# Changes to a nanobody against ApaG

The starting design was a 121-residue nanobody modelled against Protein ApaG from Portibacter.

Target sequence: MSRFLIPDIVVKPKARYEQMHSFPHLSKFVHSYHIKIENQSEMVVQLISRHWFIVNGFGEVREVEGVGVIGKQPVIGPGEFYEYDSWSPINTEIGKMYGSFTMLNVGENQIFEVEVPEFKLNADHIAN

Starting nanobody: QVQLQESGGGLVQPGGSLRLSCAASGRIFGNYLWSWFRQAPGKEREFVAVAVFDEGKTFYADSVQGRFTVSRDDAKNTVYLQMNSLKPEDTAVYYCAINNPGGLHEPYTYWGQGTQVTVSA

Backbone model:
């Protein structure tokens, strides 16, 4: 087990405040986010599940865990990437999001975790 | 609840061909991976090929690339491994596997019993 290589997977998140879907008077601040998952290894991998930590401006943490992303468990070949968009509402003007993906190294039949770097969820009128 | 049975193994001369079959019984889940692995005596089990047929994606180990091909027969719920230009180094027990990515942290892998392939003069 410990002698198997862990695939080099790079995750690049980017968020955008969605003014048209937000209702500040109801404390609803919606962000879209774009995730790019690059397989920089020589191995075939599959995304199994996601685990998100969404932190509001009060420091309250909401966890979201689910199978796949946007209803899919993509297989990503060597040197390939997978991209998707999703949405995250928070109840404050400022927040952040971080988490991980559980993935399968198909050739080694071994699961592993990939961290998603923290990214901000700040409404447009707030300095990033 | 998936049971897999490999067949089609046997003795073949170098340069010959064999087609292995992997018949699945039981309920087949959607976006699952069909894989072939092999294990030679005294060696660890190694990856041979994987297919995600519904996505049109297949990947092969370098040692078999260009010689082996994975295909399926939807009507028979059966996956095949066509092995051409066989070499003595291909001698091994070949296993079919299905990976079902069902749980959050625990993809399920179902394995067949294996079929022996022997390549010798």
């Amino acid at each position: 087990m410990s002698r198997f290589l862990i695939p080099d997977i790079v995750v690049k998140p980017k968020a955008r405040y969605e003014q048209m879907h937000s209702f500040p008077h109801l404390s609803k601040f919606v962000h879209s986010y774009h995730i790019k998952i690059e397989n920089q290894s020589e191995m075939v991998v599959q995304l199994i599940s996601r685990h998100w930590f969404i932190v509001n401006g009060f420091g309250e943490v909401r966890e979201v865990e689910g199978v796949g992303v946007i209803g899919k468990q993509p297989v990503i070949g060597p040197g390939e990437f997978y991209e998707y968009d999703s949405w995250s509402p928070i109840n404050t003007e400022i927040g952040k999001m971080y988490g991980s993906f559980t993935m399968l190294n198909v050739g080694e039949n071994q699961i592993f975790e990939v961290e998603v770097p923290e990214f901000k969820l700040n409404a447009d009128h707030i300095a990033n | 609840q998936v049971q897999l049975q490999e067949s089609g193994g046997g003795l073949v001369q170098p340069g010959g061909s064999l087609r292995l079959s992997c018949a699945a019984s039981g309920r087949i889940f959607g976006n699952y991976l069909w894989s072939w692995f092999r294990q030679a005596p005294g060696k660890e089990r190694e990856f041979v090929a994987v297919a995600v047929f519904d996505e049109g994606k297949t990947f092969y180990a370098d040692s078999v690339q260009g010689r082996f091909t994975v295909s399926r027969d939807d009507a028979k719920n059966t996956v095949y491994l066509q092995m051409n230009s066989l070499k003595p180094e291909d001698t091994a027990v070949y296993y079919c596997a299905i990976n079902n990515p069902g749980g959050l942290h625990e993809p399920y892998t179902y394995w067949g019993q294996g079929t022996q392939v022997t390549v010798s003069a």

All structures and binding outcomes here came from computation, and none was checked by experiment. Residues are numbered sequentially along each chain, without an antibody numbering scheme.

The nanobody sat across several target strands and neighbouring loops. Its Leu33 (CDR1), Phe47 (framework) and Val50 (CDR2) gathered around the target's Val106 and Gly107. The rest of the CDR2 contacts centred on the target loop from Val75 to Pro78, while CDR3 reached across the strands to Ser49, Glu65 and Ile111.

Each variant was compared with the template, the best design up to that point.

## L33H/N99A

With L33H/N99A, binding would be expected to suffer. The binder's Leu33 had rested against target Gln46 and Val106, and its Asn99, in CDR3, against target Leu104. The variant could not be placed reliably. Adding polarity beside a valine or shortening a side chain beside a leucine could each have cost packing.

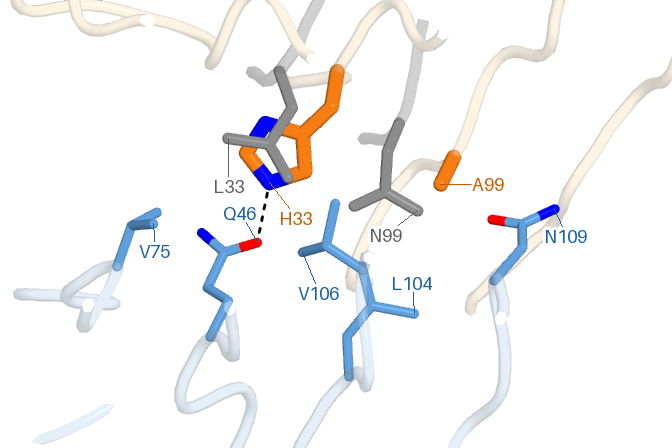
L33H/N99A near target Gln46, Leu104 and Val106, with old side chains gray, new ones orange and target residues blue. The close-ups each come from a single predicted structure, whose polar contacts are dashed; only those that persist from model to model count as bonds in the text.

## V52I/L104G

V52I/L104G shifted predicted binding unfavorably, leaving the pose uncertain. In CDR2, Val52 had touched target Val75. The binder's Leu104 had covered target Ser49 and Glu65 through Val67, with a backbone hydrogen bond to Ser49. Glycine removes that cover and loosens the backbone, a plausible cause, though the bulkier isoleucine may have contributed.

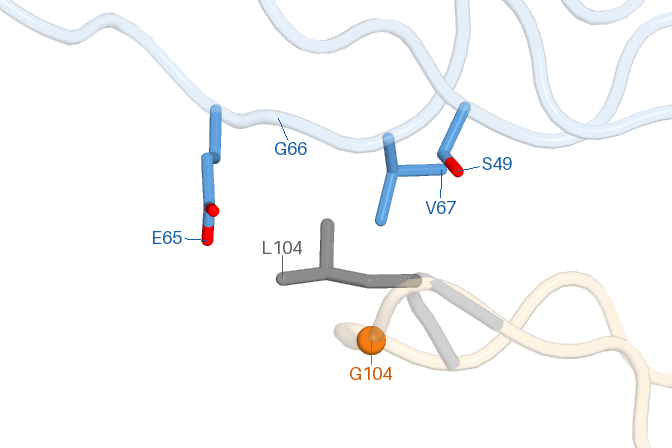
L104G with target Ser49, Glu65, Gly66 and Val67.

## F59H

After F59H, the binder was predicted to bind more loosely. Its Phe59, in CDR2, had lain against target Val44, Gly77 and Pro78, and histidine yielded no dependable pose. This largely nonpolar patch probably suits a phenyl ring better than a smaller, polar one.

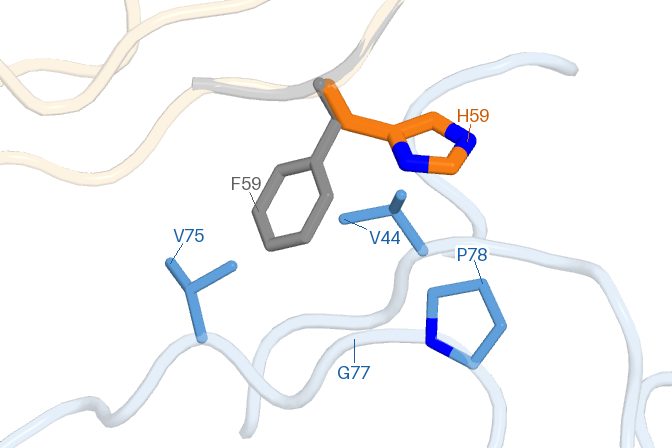
F59H, overlaid on the template's pose, with target Val44, Val75, Gly77 and Pro78.

## K57R

For the K57R variant, predicted affinity improved. Like the lysine before it, this CDR2 arginine hydrogen-bonded to the backbone of target Val75, but it added a salt bridge with target Glu80. Its broad guanidinium group could apparently serve both partners. The binder's Leu33 also met Val75, and the variant became the template.

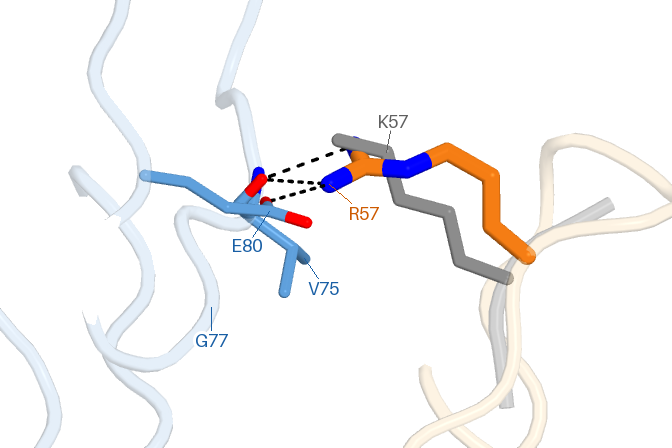
K57R with target Val75, Gly77 and Glu80.

## F53V/H105K

With F53V/H105K, binding would be expected to improve. In the template, His105 of CDR3 only grazed target Glu65 and Thr102. Lysine packed against and hydrogen-bonded to Thr102, and formed a salt bridge with target Glu113. Position 53, in CDR2, had no lasting contact either way.

Elsewhere, the binder's Asn31 and Glu55 gained hydrogen bonds to the target backbone, while Leu33 left Val75. The new charge pair was an appealing explanation, but neither change was tested alone. Both were carried forward.

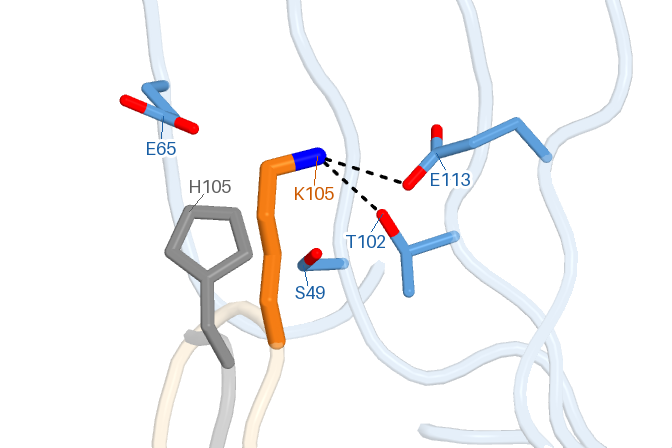
H105K with target Ser49, Glu65, Thr102 and Glu113.

## F59S/K105I

F59S/K105I, placed in the template, shifted predicted binding very unfavorably, and no reliable pose emerged. Serine removed the ring that had covered target Val44, Gly77 and Pro78. Isoleucine could supply neither the hydrogen bond to target Thr102 nor the charge for Glu113. Either loss could have mattered.

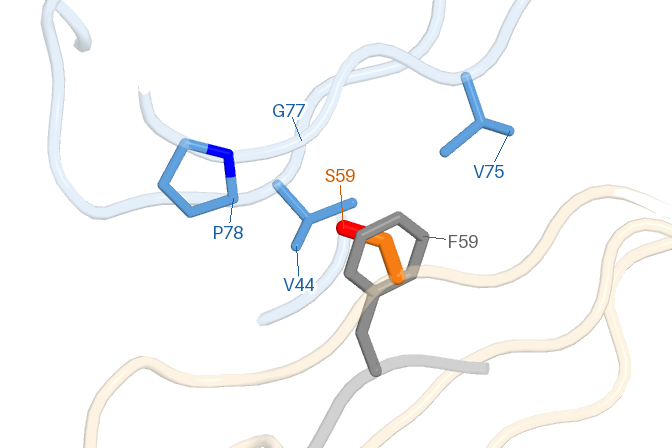
F59S with target Val44, Val75, Gly77 and Pro78.

## R57S

After R57S, the binder was predicted to bind far more loosely, and its placement became uncertain. Serine is too short and lacks the charge to replace arginine's salt bridge with target Glu80. Since lysine had held a pose without that bridge, reach probably mattered as well as charge pairing.

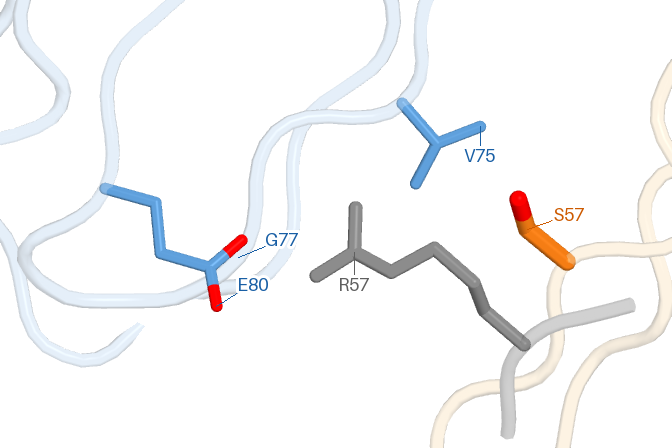
R57S with target Val75, Gly77 and Glu80.

## D54F/P107V

For the D54F/P107V variant, predicted affinity improved greatly. In CDR2, Asp54 had made no persistent contact, whereas phenylalanine settled against target Gln73. In CDR3, Val107 kept proline's contacts with target Ile48 and Ile111. The binder's Asn31 now packed against Gln73 and hydrogen-bonded to its side chain instead of its backbone.

Closer packing around Gln73 or a less constrained CDR3 may have helped. The gain came despite Lys105 losing its packing on target Thr102 and the framework's Asp62 approaching the like-charged target Glu42. Both changes entered the template.

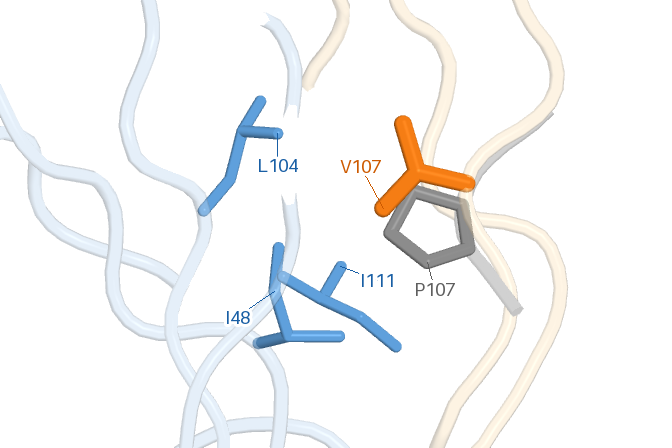
P107V with target Ile48, Leu104 and Ile111.

## R57Y/P101Q

With R57Y/P101Q, binding would be expected to suffer severely. Arg57 had linked the binder to target Val75 and Glu80, and Pro101, in CDR3, had lain against target Ile48 and Gln73. The variant had no trustworthy pose. Tyrosine cannot form a salt bridge and glutamine lacks proline's rigidity, so either could have been responsible.

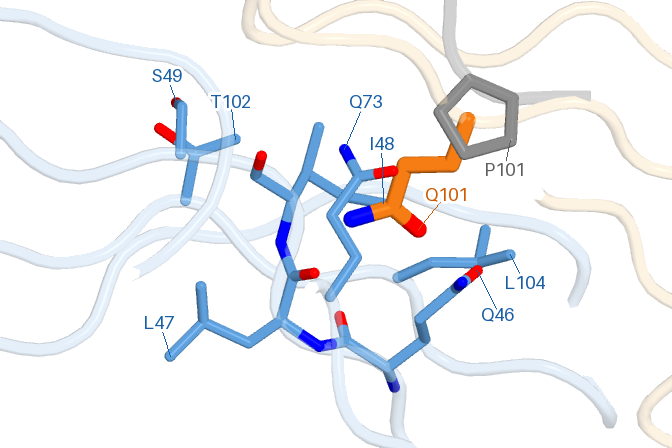
P101Q, overlaid on the template's pose, with target residues including Ile48 and Gln73.

## N31S/L104F

N31S/L104F left predicted binding about where it was. In CDR1, Ser31 kept the backbone hydrogen bond to target Gln46 and the packing on Gln73, but lost the hydrogen bond to Gln73. Phe104 still covered target Glu65 through Val67 and kept its backbone bond to Ser49, though no longer packing there.

The binder's Lys105 regained a hydrogen bond to target Thr102, while Phe54 left Gln73. Gains and losses may have balanced, and the template was retained.

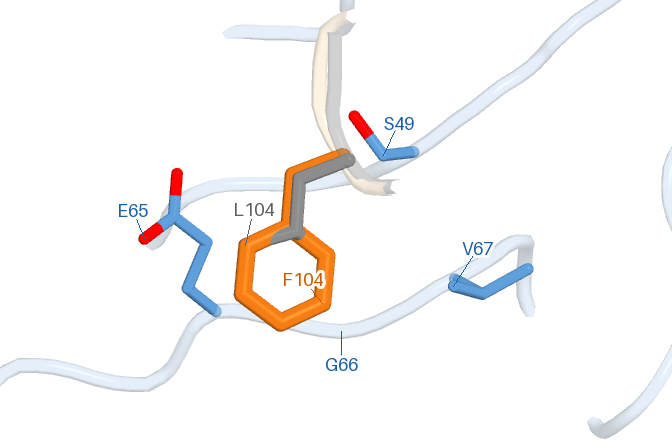
L104F with target Ser49, Glu65, Gly66 and Val67.

## G30S/W34V

After G30S/W34V, the binder was expected to bind more loosely. Neither CDR1 position touched the target consistently, before or after. Yet the binder's Asn31 lost its backbone bond to target Gln46 and its packing on Gln73, and framework Phe37 left target Gly107. Losing a flexible glycine or a large tryptophan may have reshaped the loop.

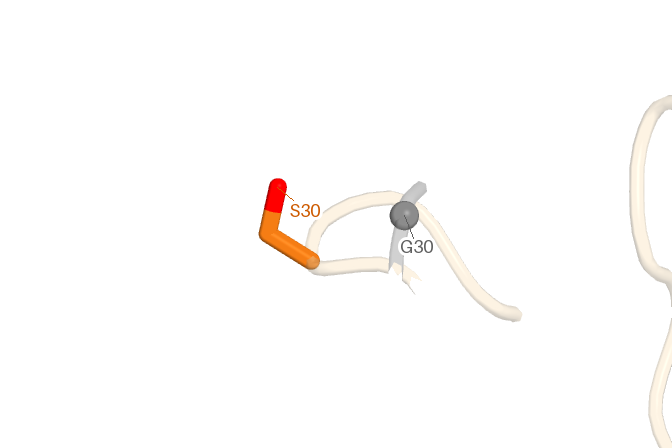
G30S, with no target residue close enough to draw.

## N100R

For the N100R variant, predicted affinity held steady. Neither asparagine nor arginine at this CDR3 position engaged the target persistently, so the added charge apparently found no partner. The change was not kept.

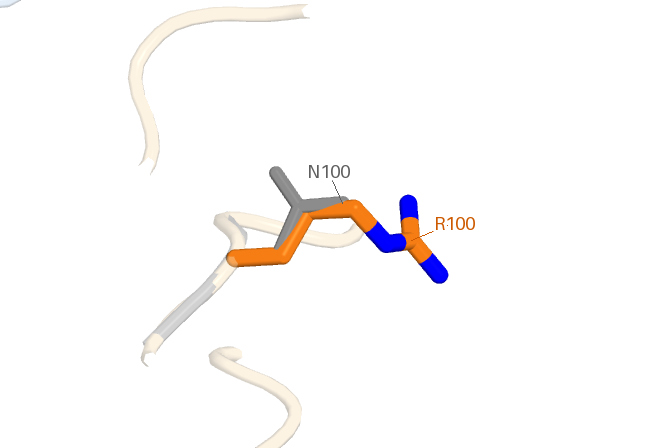
N100R, with no target residue close enough to draw.

## L33F/F54Y

With L33F/F54Y, predicted binding was badly compromised. Phe33 kept leucine's contacts with target Gln46 and Val106 and added target Leu104, which the binder's Asn99 no longer touched. Tyr54 lost the contact with target Gln73, and Phe37 left target Gly107. The larger residue at 33 may have crowded its neighbours, or the hydroxyl at 54 may have fitted poorly.

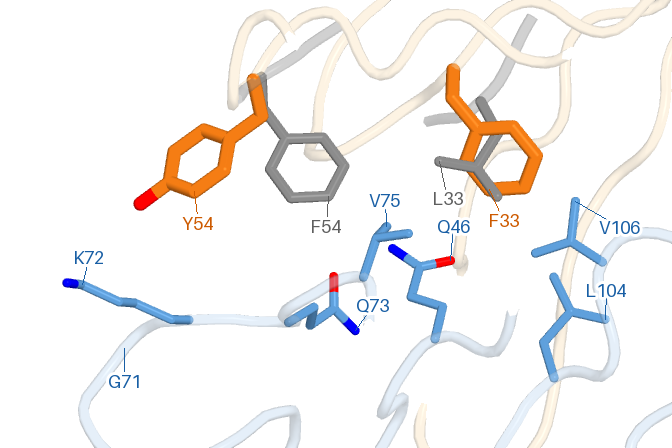
L33F/F54Y with target residues including Gln46, Gln73, Leu104 and Val106.

## V52P

V52P shifted predicted binding unfavorably. Proline still touched target Val75, but the binder's Phe54 left target Gln73, and Arg57 lost its hydrogen bond to the Val75 backbone. Proline's constrained backbone probably disturbed CDR2, and relief of the like-charge contact with target Glu42 did not compensate.

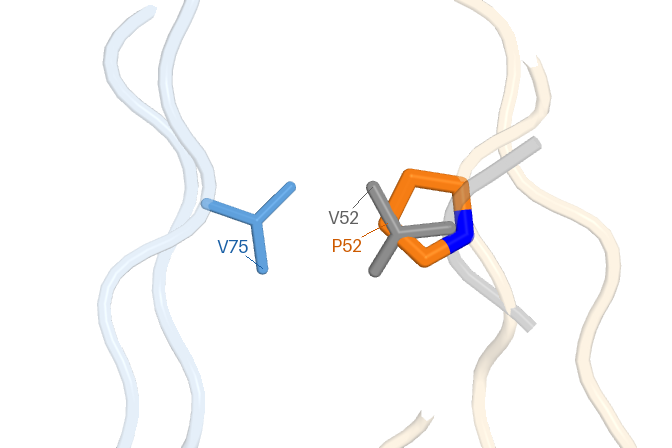
V52P with target Val75.

## F59V/G103D

After F59V/G103D, the binder was predicted to bind much more loosely. Phe59 had covered target Val44, Val75 and Gly77, whereas valine only brushed that patch. In CDR3, Asp103, like glycine, scarcely reached target Ile48. The binder's Phe47 moved from target Gly107 to Val44, and Val50 and Phe54 lost their contacts. The result fitted a need for a large nonpolar ring at 59, although aspartate may have shared the blame.

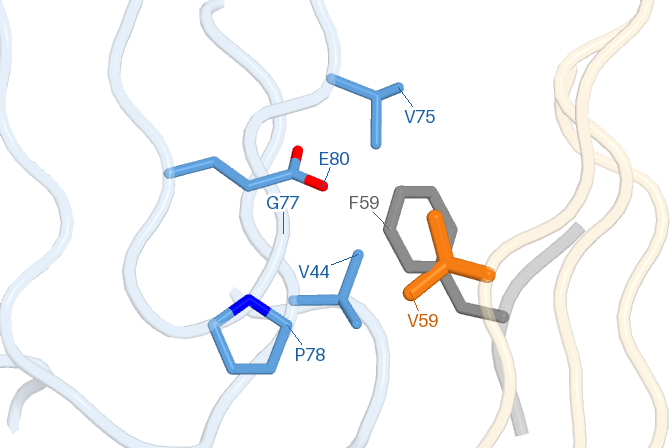
F59V with target Val44, Val75, Gly77, Pro78 and Glu80.

## V50I/G103E

For the V50I/G103E variant, predicted affinity declined. Ile50 kept the contact with target Val106 and added Val44, while Glu103, like glycine, only skimmed target Ile48 and Val67. The binder's Asp62 also drew away from target Glu42. These contacts did not explain the decline, though an acid near nonpolar residues, or the loss of glycine's flexibility, may have been costly.

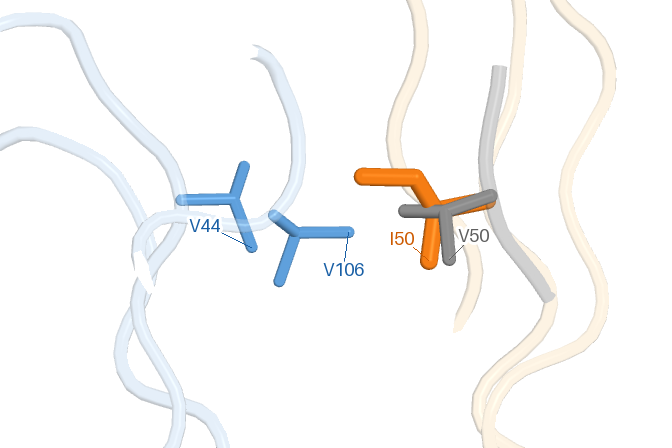
V50I with target Val44 and Val106.

## V52Y/P101N

With V52Y/P101N, binding would be expected to weaken. Tyr52 kept the contact with target Val75 and added a hydrogen bond to the Gln73 backbone. However, Asn101 only grazed target Ile48 and Gln73, where proline had packed, and the binder's Phe37 and Phe54 lost their contacts. The lost packing may have outweighed the new bond.

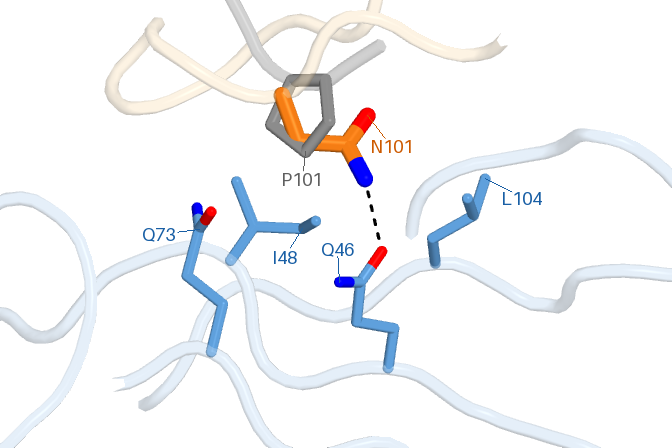
P101N with target Gln46, Ile48, Gln73 and Leu104.

## The final design and what the target favored

The best design carried F53V/D54F/K57R/H105K/P107V. It had a confidently modelled interface and was predicted to bind far better than the starting nanobody.

Final sequence: QVQLQESGGGLVQPGGSLRLSCAASGRIFGNYLWSWFRQAPGKEREFVAVAVVFEGRTFYADSVQGRFTVSRDDAKNTVYLQMNSLKPEDTAVYYCAINNPGGLKEVYTYWGQGTQVTVSA

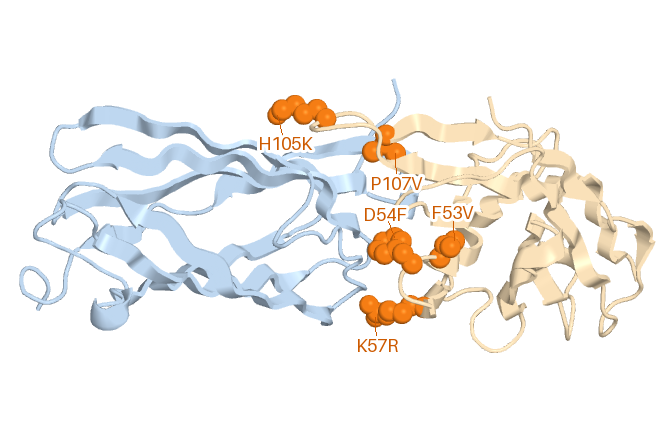
The final complex, with the target pale blue, the binder pale orange and side chains that differ from the start as orange spheres.

The predictions favored long, positive side chains facing the target's acids: Arg57 for Glu80 and the Val75 backbone, and Lys105 for Glu113. They also favored a large nonpolar ring, Phe59, over target Val44, Val75 and Gly77. Positions 57 and 59 had the firmest evidence, because each was changed alone.

The other preferences rested mostly on paired changes. They pointed to Phe54 against target Gln73, Pro101 and Val107 against target Ile48, and leucine or phenylalanine at binder position 104 over target Glu65 through Val67. Modest aliphatic residues at binder positions 33, 50 and 52 suited target Val106 and Val75.

The predictions argued against short or uncharged residues at binder position 57, smaller or polar ones at 59, and proline at 52. Less directly, they disfavored acids at 103 and replacing Gly30 and Trp34 together, although those two residues made no steady contact with the target.